# A nanobody against the antiterminator LoaP

The target is LoaP, an antiterminator from Eubacteriales, and the sequence here may cover just one domain. The modelled site spans helices and neighboring loops, mixing hydrophobic side chains with several lysines.

Target sequence: MWYAVQVETGKESVIKDYCSKLVNRTTYNDIFVLRFNKVKKFYGKWHQESKVMFPGYIFIDTDTPEQVYEALKKVPAFTSLLGRDKDSFVPIERSKEELFREMVNDNYEIAMSCGLIEGDKVTITDGPLAGKEAMICKINRHKRAATLNVEMFGDKVGVTVGLEVVEKKD

Starting nanobody sequence: QVQLQESGGGLVQAGGSLRLSCAASGSISDDAVMGWYRQAPGKQRELVAVIFDDSRLLADSVKGRFTISRDNAKNTVYLQMDSLRPEDTAVYYCNAFEPGPDILNYWGQGTQVTVSS

A model of the two together, with the target as the first chain:
Amino acid sequence: MWYAVQVETGKESVIKDYCSKLVNRTTYNDIFVLRFNKVKKFYGKWHQESKVMFPGYIFIDTDTPEQVYEALKKVPAFTSLLGRDKDSFVPIERSKEELFREMVNDNYEIAMSCGLIEGDKVTITDGPLAGKEAMICKINRHKRAATLNVEMFGDKVGVTVGLEVVEKKD
Amino acid sequence: QVQLQESGGGLVQAGGSLRLSCAASGSISDDAVMGWYRQAPGKQRELVAVIFDDSRLLADSVKGRFTISRDNAKNTVYLQMDSLRPEDTAVYYCNAFEPGPDILNYWGQGTQVTVSS
Repeated sequence: MWYAVQVETGKESVIKDYCSKLVNRTTYNDIFVLRFNKVKKFYGKWHQESKVMFPGYIFIDTDTPEQVYEALKKVPAFTSLLGRDKDSFVPIERSKEELFREMVNDNYEIAMSCGLIEGDKVTITDGPLAGKEAMICKINRHKRAATLNVEMFGDKVGVTVGLEVVEKKD
Repeated sequence: QVQLQESGGGLVQAGGSLRLSCAASGSISDDAVMGWYRQAPGKQRELVAVIFDDSRLLADSVKGRFTISRDNAKNTVYLQMDSLRPEDTAVYYCNAFEPGPDILNYWGQGTQVTVSS
């Protein structure tokens, strides 16, 4: 089951590695950062980069969250690595966990999808967004990105993912 | 049993530099997480910098001014502190954390760093 831990924004990867070093591996299945792939134009060419999907959060997959939390409490000054407040583990709804498991690869990254637009409808022709078109609330063709509408952390959150629209028809 | 001994603290003017050293006596693995924490009067102890494997984690307040390094042959971790400010005034503690099934956590006695304005 997935749990979110708020951490200092911009330090997600190094804090994930730090926790992985310090917490007994038998108490969790994985500690990770959710990411998405995006393309960026640089010197006239498109390059793929990996971006943090939820800035300020790392995730823990565990069946024993109490044991992981107790281990993290023993990490010196662990609370100073957290975001702005003291936090416990925030459980991720099972439906959201299943959704992201379907979309991510082995590195917990959502790869670029490809699609087409006909009038007001988008159809995903390839990639992890296939079959999830109803979640797409915004497409930025210039930036090759889509925004998904997801309920997370007790609210509706816009999540960026990579999307290339290869064809648009009116 | 591992003992950590800090050295290199003292009084320095703002803008100055200090280098802290922490030598570990006893058996400590190359896989240990080593680092520096500080505590100012009336505040909680906070992370300054840790080094583990090829990774370093530094607090935002010291990024670009402090550098952490480790000499495994000497079981010693260093904190180079440049462009010191009065708000860096604190007792600085060395820490070593052994990864494994049994968590072993060692602290030094602390060394005072005082930065005058």

Residues are numbered sequentially along each chain, not by an antibody scheme. All structures and binding outcomes here are computed predictions, and none has been measured.

At the start, the binder's V33, V50, F52 and L57 cover a helical patch formed by target V14, D17, Y18, K21, L22 and L81. Binder Y37, F97 and W107 meet the target's loop at P76, while binder D53 and D60 pair with target K21 and K11. Each round edits the working design, the best so far, which begins as this nanobody.

## CDR1 and CDR2 along the helical patch

What does L58Y do in CDR2? The modelled interface is essentially unchanged, and the edit is not kept. Leucine and tyrosine both hydrogen-bond to target K11 through their backbone, which probably explains why the side chain matters little.

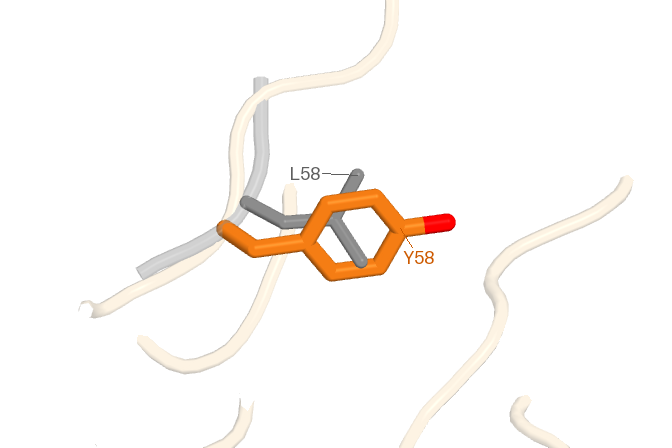
L58Y, with no target residue near enough to draw; close-ups show the old side chain in gray, the new in orange and target residues in blue. Each close-up shows one of several predicted models, with close polar atoms joined by dashes; the text goes by what most predictions agree on, which may be fewer bonds.

How does D31R fare in CDR1? It is expected to reduce affinity, so D31 stays. The aspartate's backbone hydrogen bond to target K21 gives way to a glancing contact, although binder P99 gains packing on target L22. A positive arginine is plausibly a poor neighbor for that lysine.

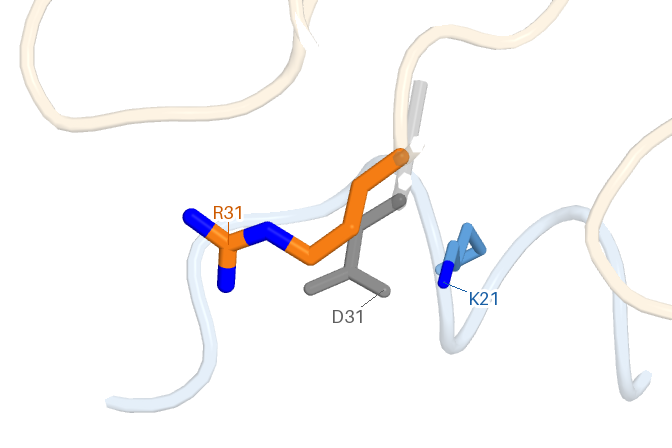
D31R with target K21.

What follows from D53G/L58E in CDR2? The pair underperforms in silico and is dropped. No reliable pose emerges, so the new contacts are unknown. Glycine cannot make D53's salt bridge to target K21, a possible cause, but the effects of the two edits cannot be separated.

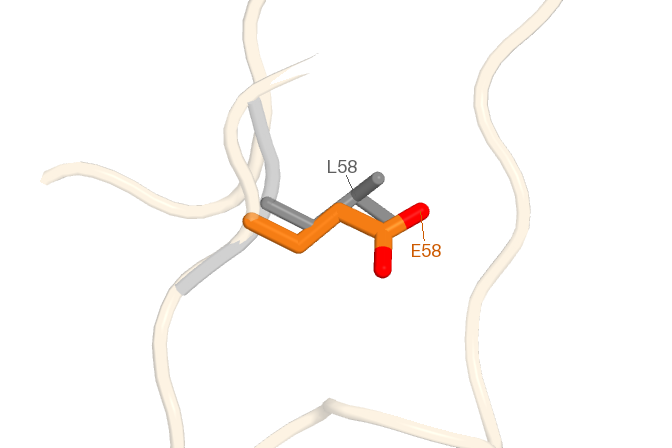
L58E, with no target residue near enough to draw.

How does CDR2 take F52Y/L58G? This variant is far less likely to bind, by the model, and is set aside. F52 packs against target V14, D17 and Y18, whereas the variant has no dependable placement. An added hydroxyl could disturb that packing, or glycine could loosen the backbone that bonds to target K11.

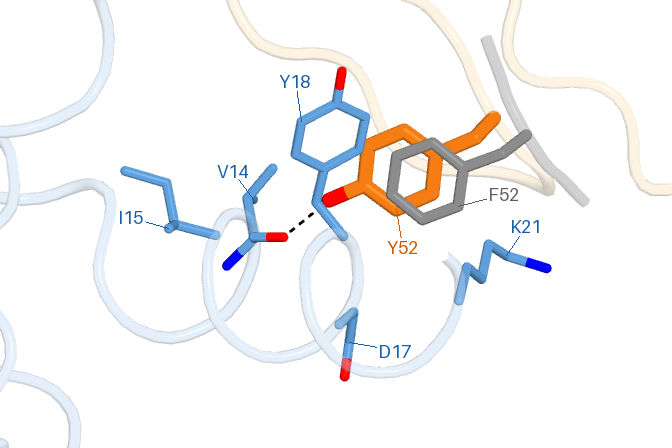
F52Y with target V14, I15, D17, Y18 and K21.

Does R56K, also in CDR2, make a difference? Predicted binding holds level, and R56 remains. Both positive side chains only graze target V14, so there seems to be little to gain or lose in the swap.

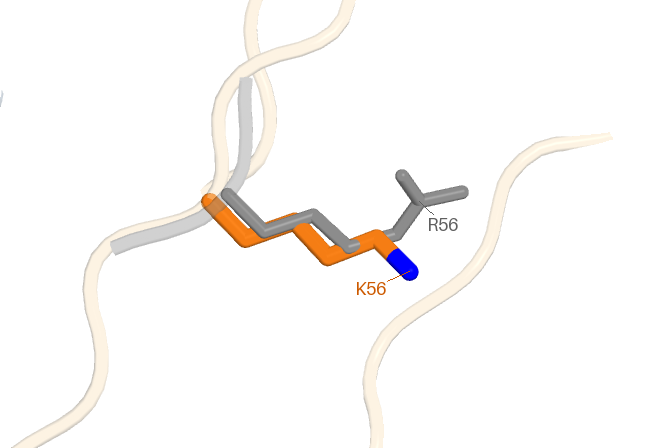
R56K, with no target residue near enough to draw.

What happens with D53G/L57F? The modelled interface deteriorates sharply, and neither edit is adopted. The variant cannot be placed with confidence. It removes the charge that pairs with target K21 and puts a rigid ring where leucine fits against target V14 and L81, and either change could be responsible.

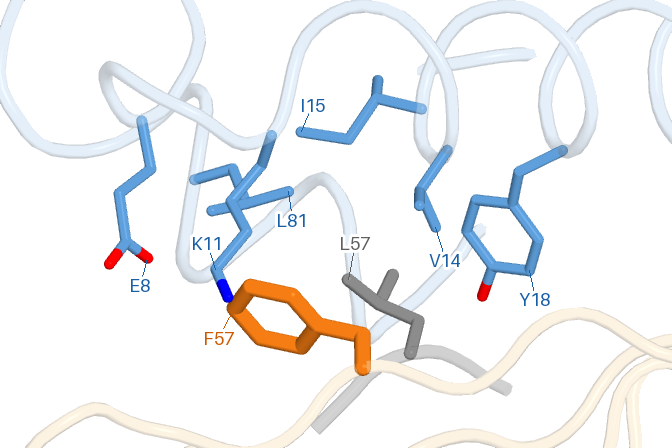
L57F with target E8, K11, V14, I15, Y18 and L81.

## CDR2 and CDR3 across the helices and loop

What if L57F/F97Y edits CDR2 and CDR3 together? The combination is expected to reduce affinity greatly and is discarded. The original residues pack on hydrophobic surfaces, L57 on target V14 and L81, and F97 on target L22 and P76. Both replacements are larger, so crowding is conceivable, but the pose is too uncertain to show it.

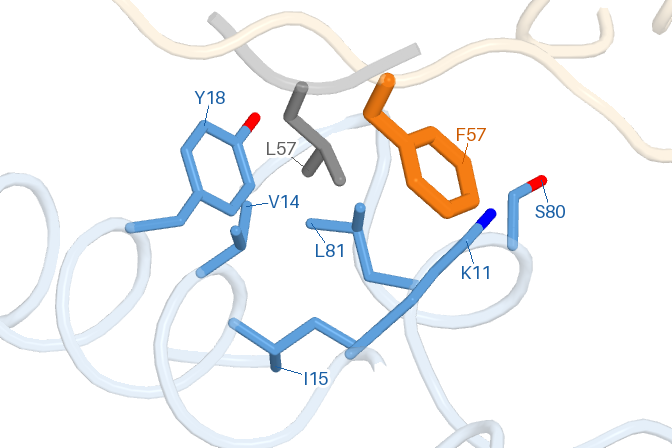
L57F with target K11, V14, I15, Y18, S80 and L81.

How does L57Y/P99L compare? It underperforms badly in silico, leaving the working design as it is. Position 57 again receives a ring, while CDR3 loses a proline that rests on target K21 and may stiffen the loop. With no trustworthy pose, neither edit can be singled out.

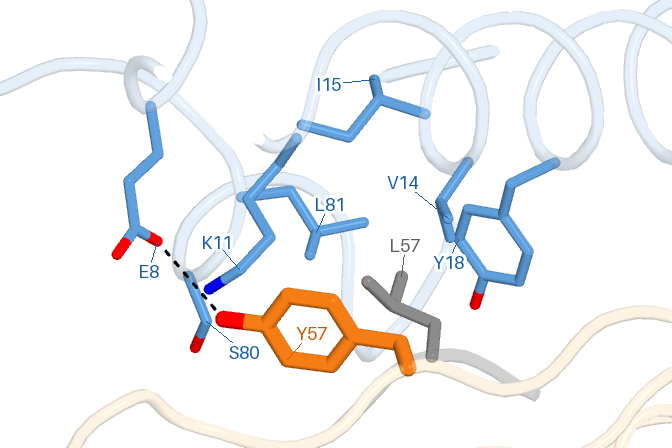
L57Y with target E8, K11, V14, I15, Y18, S80 and L81.

What does D53N do on its own? By the model, the nanobody becomes much less likely to bind, so D53 is retained. Asparagine has nearly the shape of aspartate but lacks the charge for a salt bridge to target K21. Although no firm pose is available, this suggests that the charge matters, which also fits both rounds containing D53G.

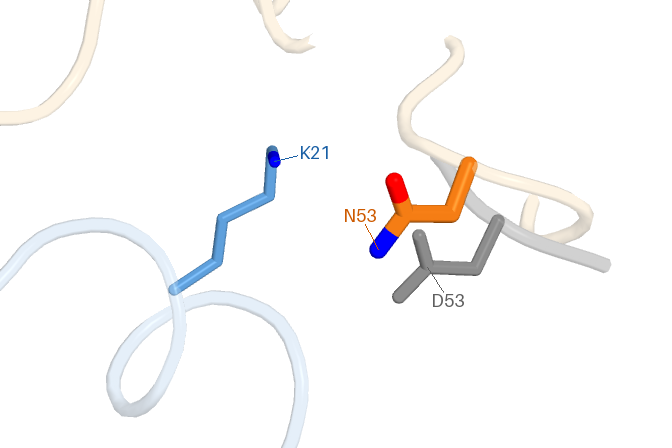
D53N with target K21.

What comes of F97Y/P99E in CDR3? Predicted affinity falls steeply, and the pair is not kept. F97 lies against target L22 and P76, and P99 against target K21, but the variant's contacts are unresolved. Glutamate might in principle pair with the lysine, yet any such benefit fails to offset the combined change.

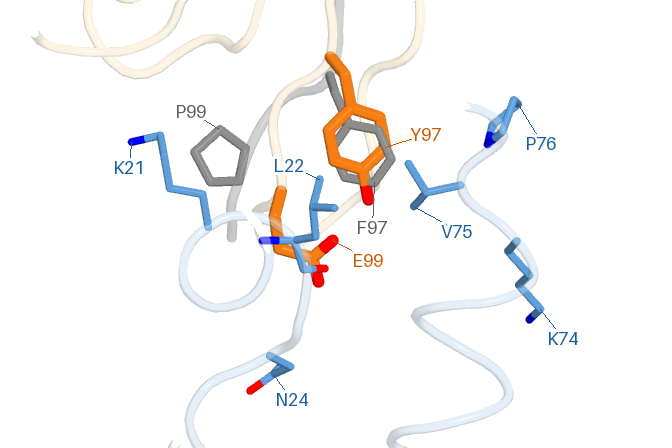
F97Y/P99E with target K21, L22, N24, K74, V75 and P76.

And what about F97Q alone? The modelled interface improves greatly, and this variant becomes the working design. Glutamine keeps the packing on target L22 and P76 and adds a hydrogen bond to target Y18.

Other contacts shift too. Binder L47 now packs on target A77, D53 packs on target K21, and D102 forms a salt bridge with target K74. Binder D31 loses its backbone bond to target K21, V33 its packing on that lysine, and V50 its packing on target Y18. Replacing the bulky ring may let the binder settle differently, so the new hydrogen bond need not be the main cause.

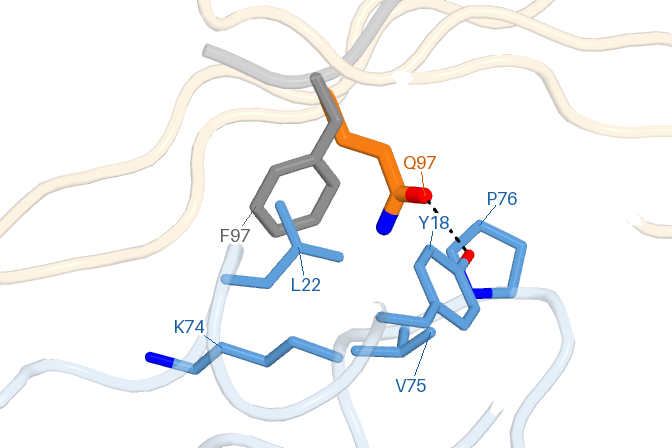
F97Q with target Y18, L22, K74, V75 and P76.

## The helical patch and its lysines

With Q97 in place, what does L58D do? It performs about equally in silico and is not carried forward. The backbone hydrogen bond to target K11 persists, and the new negative charge gains no salt bridge. As with tyrosine, the main chain appears to do the work.

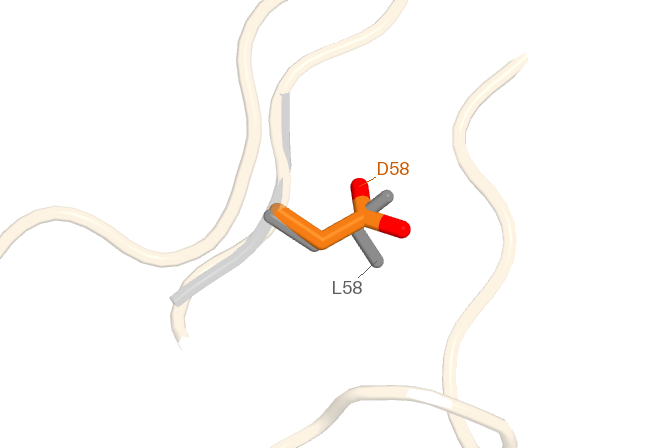
L58D, with no target residue near enough to draw.

How does F52Y fare by itself? A large reduction in affinity is expected, so F52 stays. Tyrosine still packs on target D17 and Y18, but trades packing on target V14 for a hydrogen bond to that residue's backbone. The bond may not repay the cost of burying a hydroxyl and losing hydrophobic contact. This edit could therefore also account for the F52Y/L58G result.

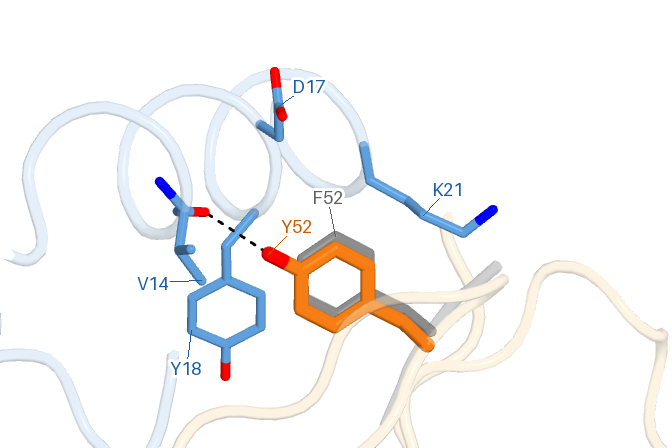
F52Y with target V14, D17, Y18 and K21.

What is the effect of D31E? The design is about as likely to bind as before, by the model, and D31 remains. In the working design this aspartate forms a salt bridge with target K21, and glutamate does the same. Together with D31R, this suggests that charge counts for more than length here.

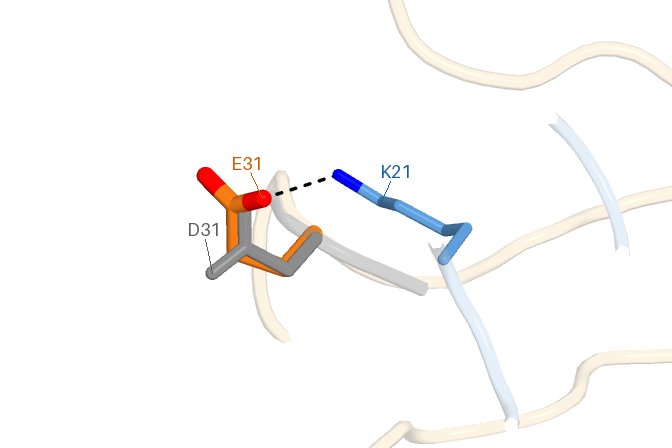
D31E with target K21.

## CDR2, CDR3 and the nearby framework

What does L58Y/Q97A bring? It outperforms the working design in silico and replaces it, carrying both edits forward. Y58 keeps the backbone bond to target K11. A97 gives up the hydrogen bond to target Y18 but still packs on target L22 and P76.

Elsewhere, binder L47 gains a backbone hydrogen bond to target S80, V50 returns to target Y18, and N95 packs on target P76. Binder L57, I103 and N105 lose packing on target K11, A71 and P76, respectively. Since L58Y was neutral earlier, the small alanine is the likelier contributor, though it is never tested alone. Glutamine's hydrogen bond appears dispensable.

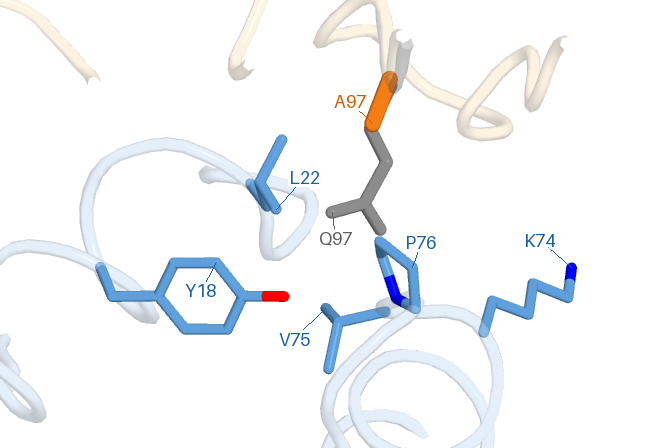
Q97A with target Y18, L22, K74, V75 and P76.

How does the design respond to L57Q/G100S? The modelled interface deteriorates markedly, and both edits are rejected. Leucine at 57 packs on target V14, I15 and L81, whereas glutamine keeps only V14. G100 brushes target L22 and N24, but serine makes no lasting contact.

Binder Y37 and L47 both leave target A77, and L47 loses its bond to target S80. In exchange, Y37 hydrogen-bonds to target Y18 and binder N105 packs on target P76. A polar residue on the hydrophobic patch is a plausible cause, though losing glycine's flexibility may contribute.

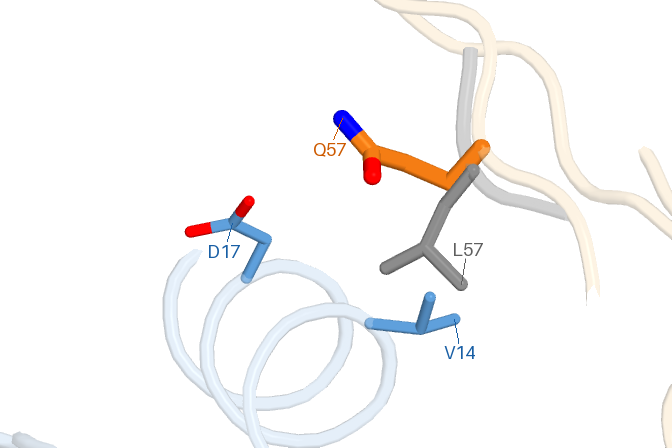
L57Q with target V14 and D17, the old binder overlaid on the new pose.

## What the target favors

The best design overall carries L58Y/F97A relative to the start. It has a confidently modelled interface and is predicted to bind far better than the starting nanobody.

Final nanobody sequence: QVQLQESGGGLVQAGGSLRLSCAASGSISDDAVMGWYRQAPGKQRELVAVIFDDSRLYADSVKGRFTISRDNAKNTVYLQMDSLRPEDTAVYYCNAAEPGPDILNYWGQGTQVTVSS

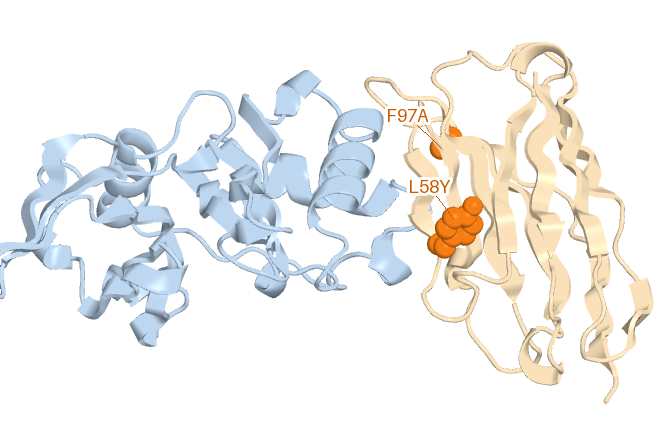
The final complex, with the target pale blue, the binder pale orange and side chains that differ from the start as orange spheres.

The predictions favor hydrophobic cover for the target's helical patch: binder F52 on V14, D17 and Y18, and binder L57 on V14, I15 and L81, supported by V33 and V50. Tyrosine at 52 is disfavored. Aromatic or polar replacements at 57 also fare poorly, though only paired edits test them, as is true of replacing P99.

Beside target L22 and P76, the model prefers alanine or glutamine at binder position 97 to phenylalanine. Framework residues Y37, L47, N95 and W107 complete the cover of target P76 and A77.

Around that core, the predictions favor acids facing the target's lysines: D53 and an aspartate or glutamate at 31 for K21, with D60 pairing with K11 and D102 with K74, although those last two are never varied. Binder position 56 accepts lysine, and 58 accepts leucine, tyrosine or aspartate. The changes to avoid, by the model, are neutralizing D53, placing a positive charge at 31 and returning a bulky ring to 97.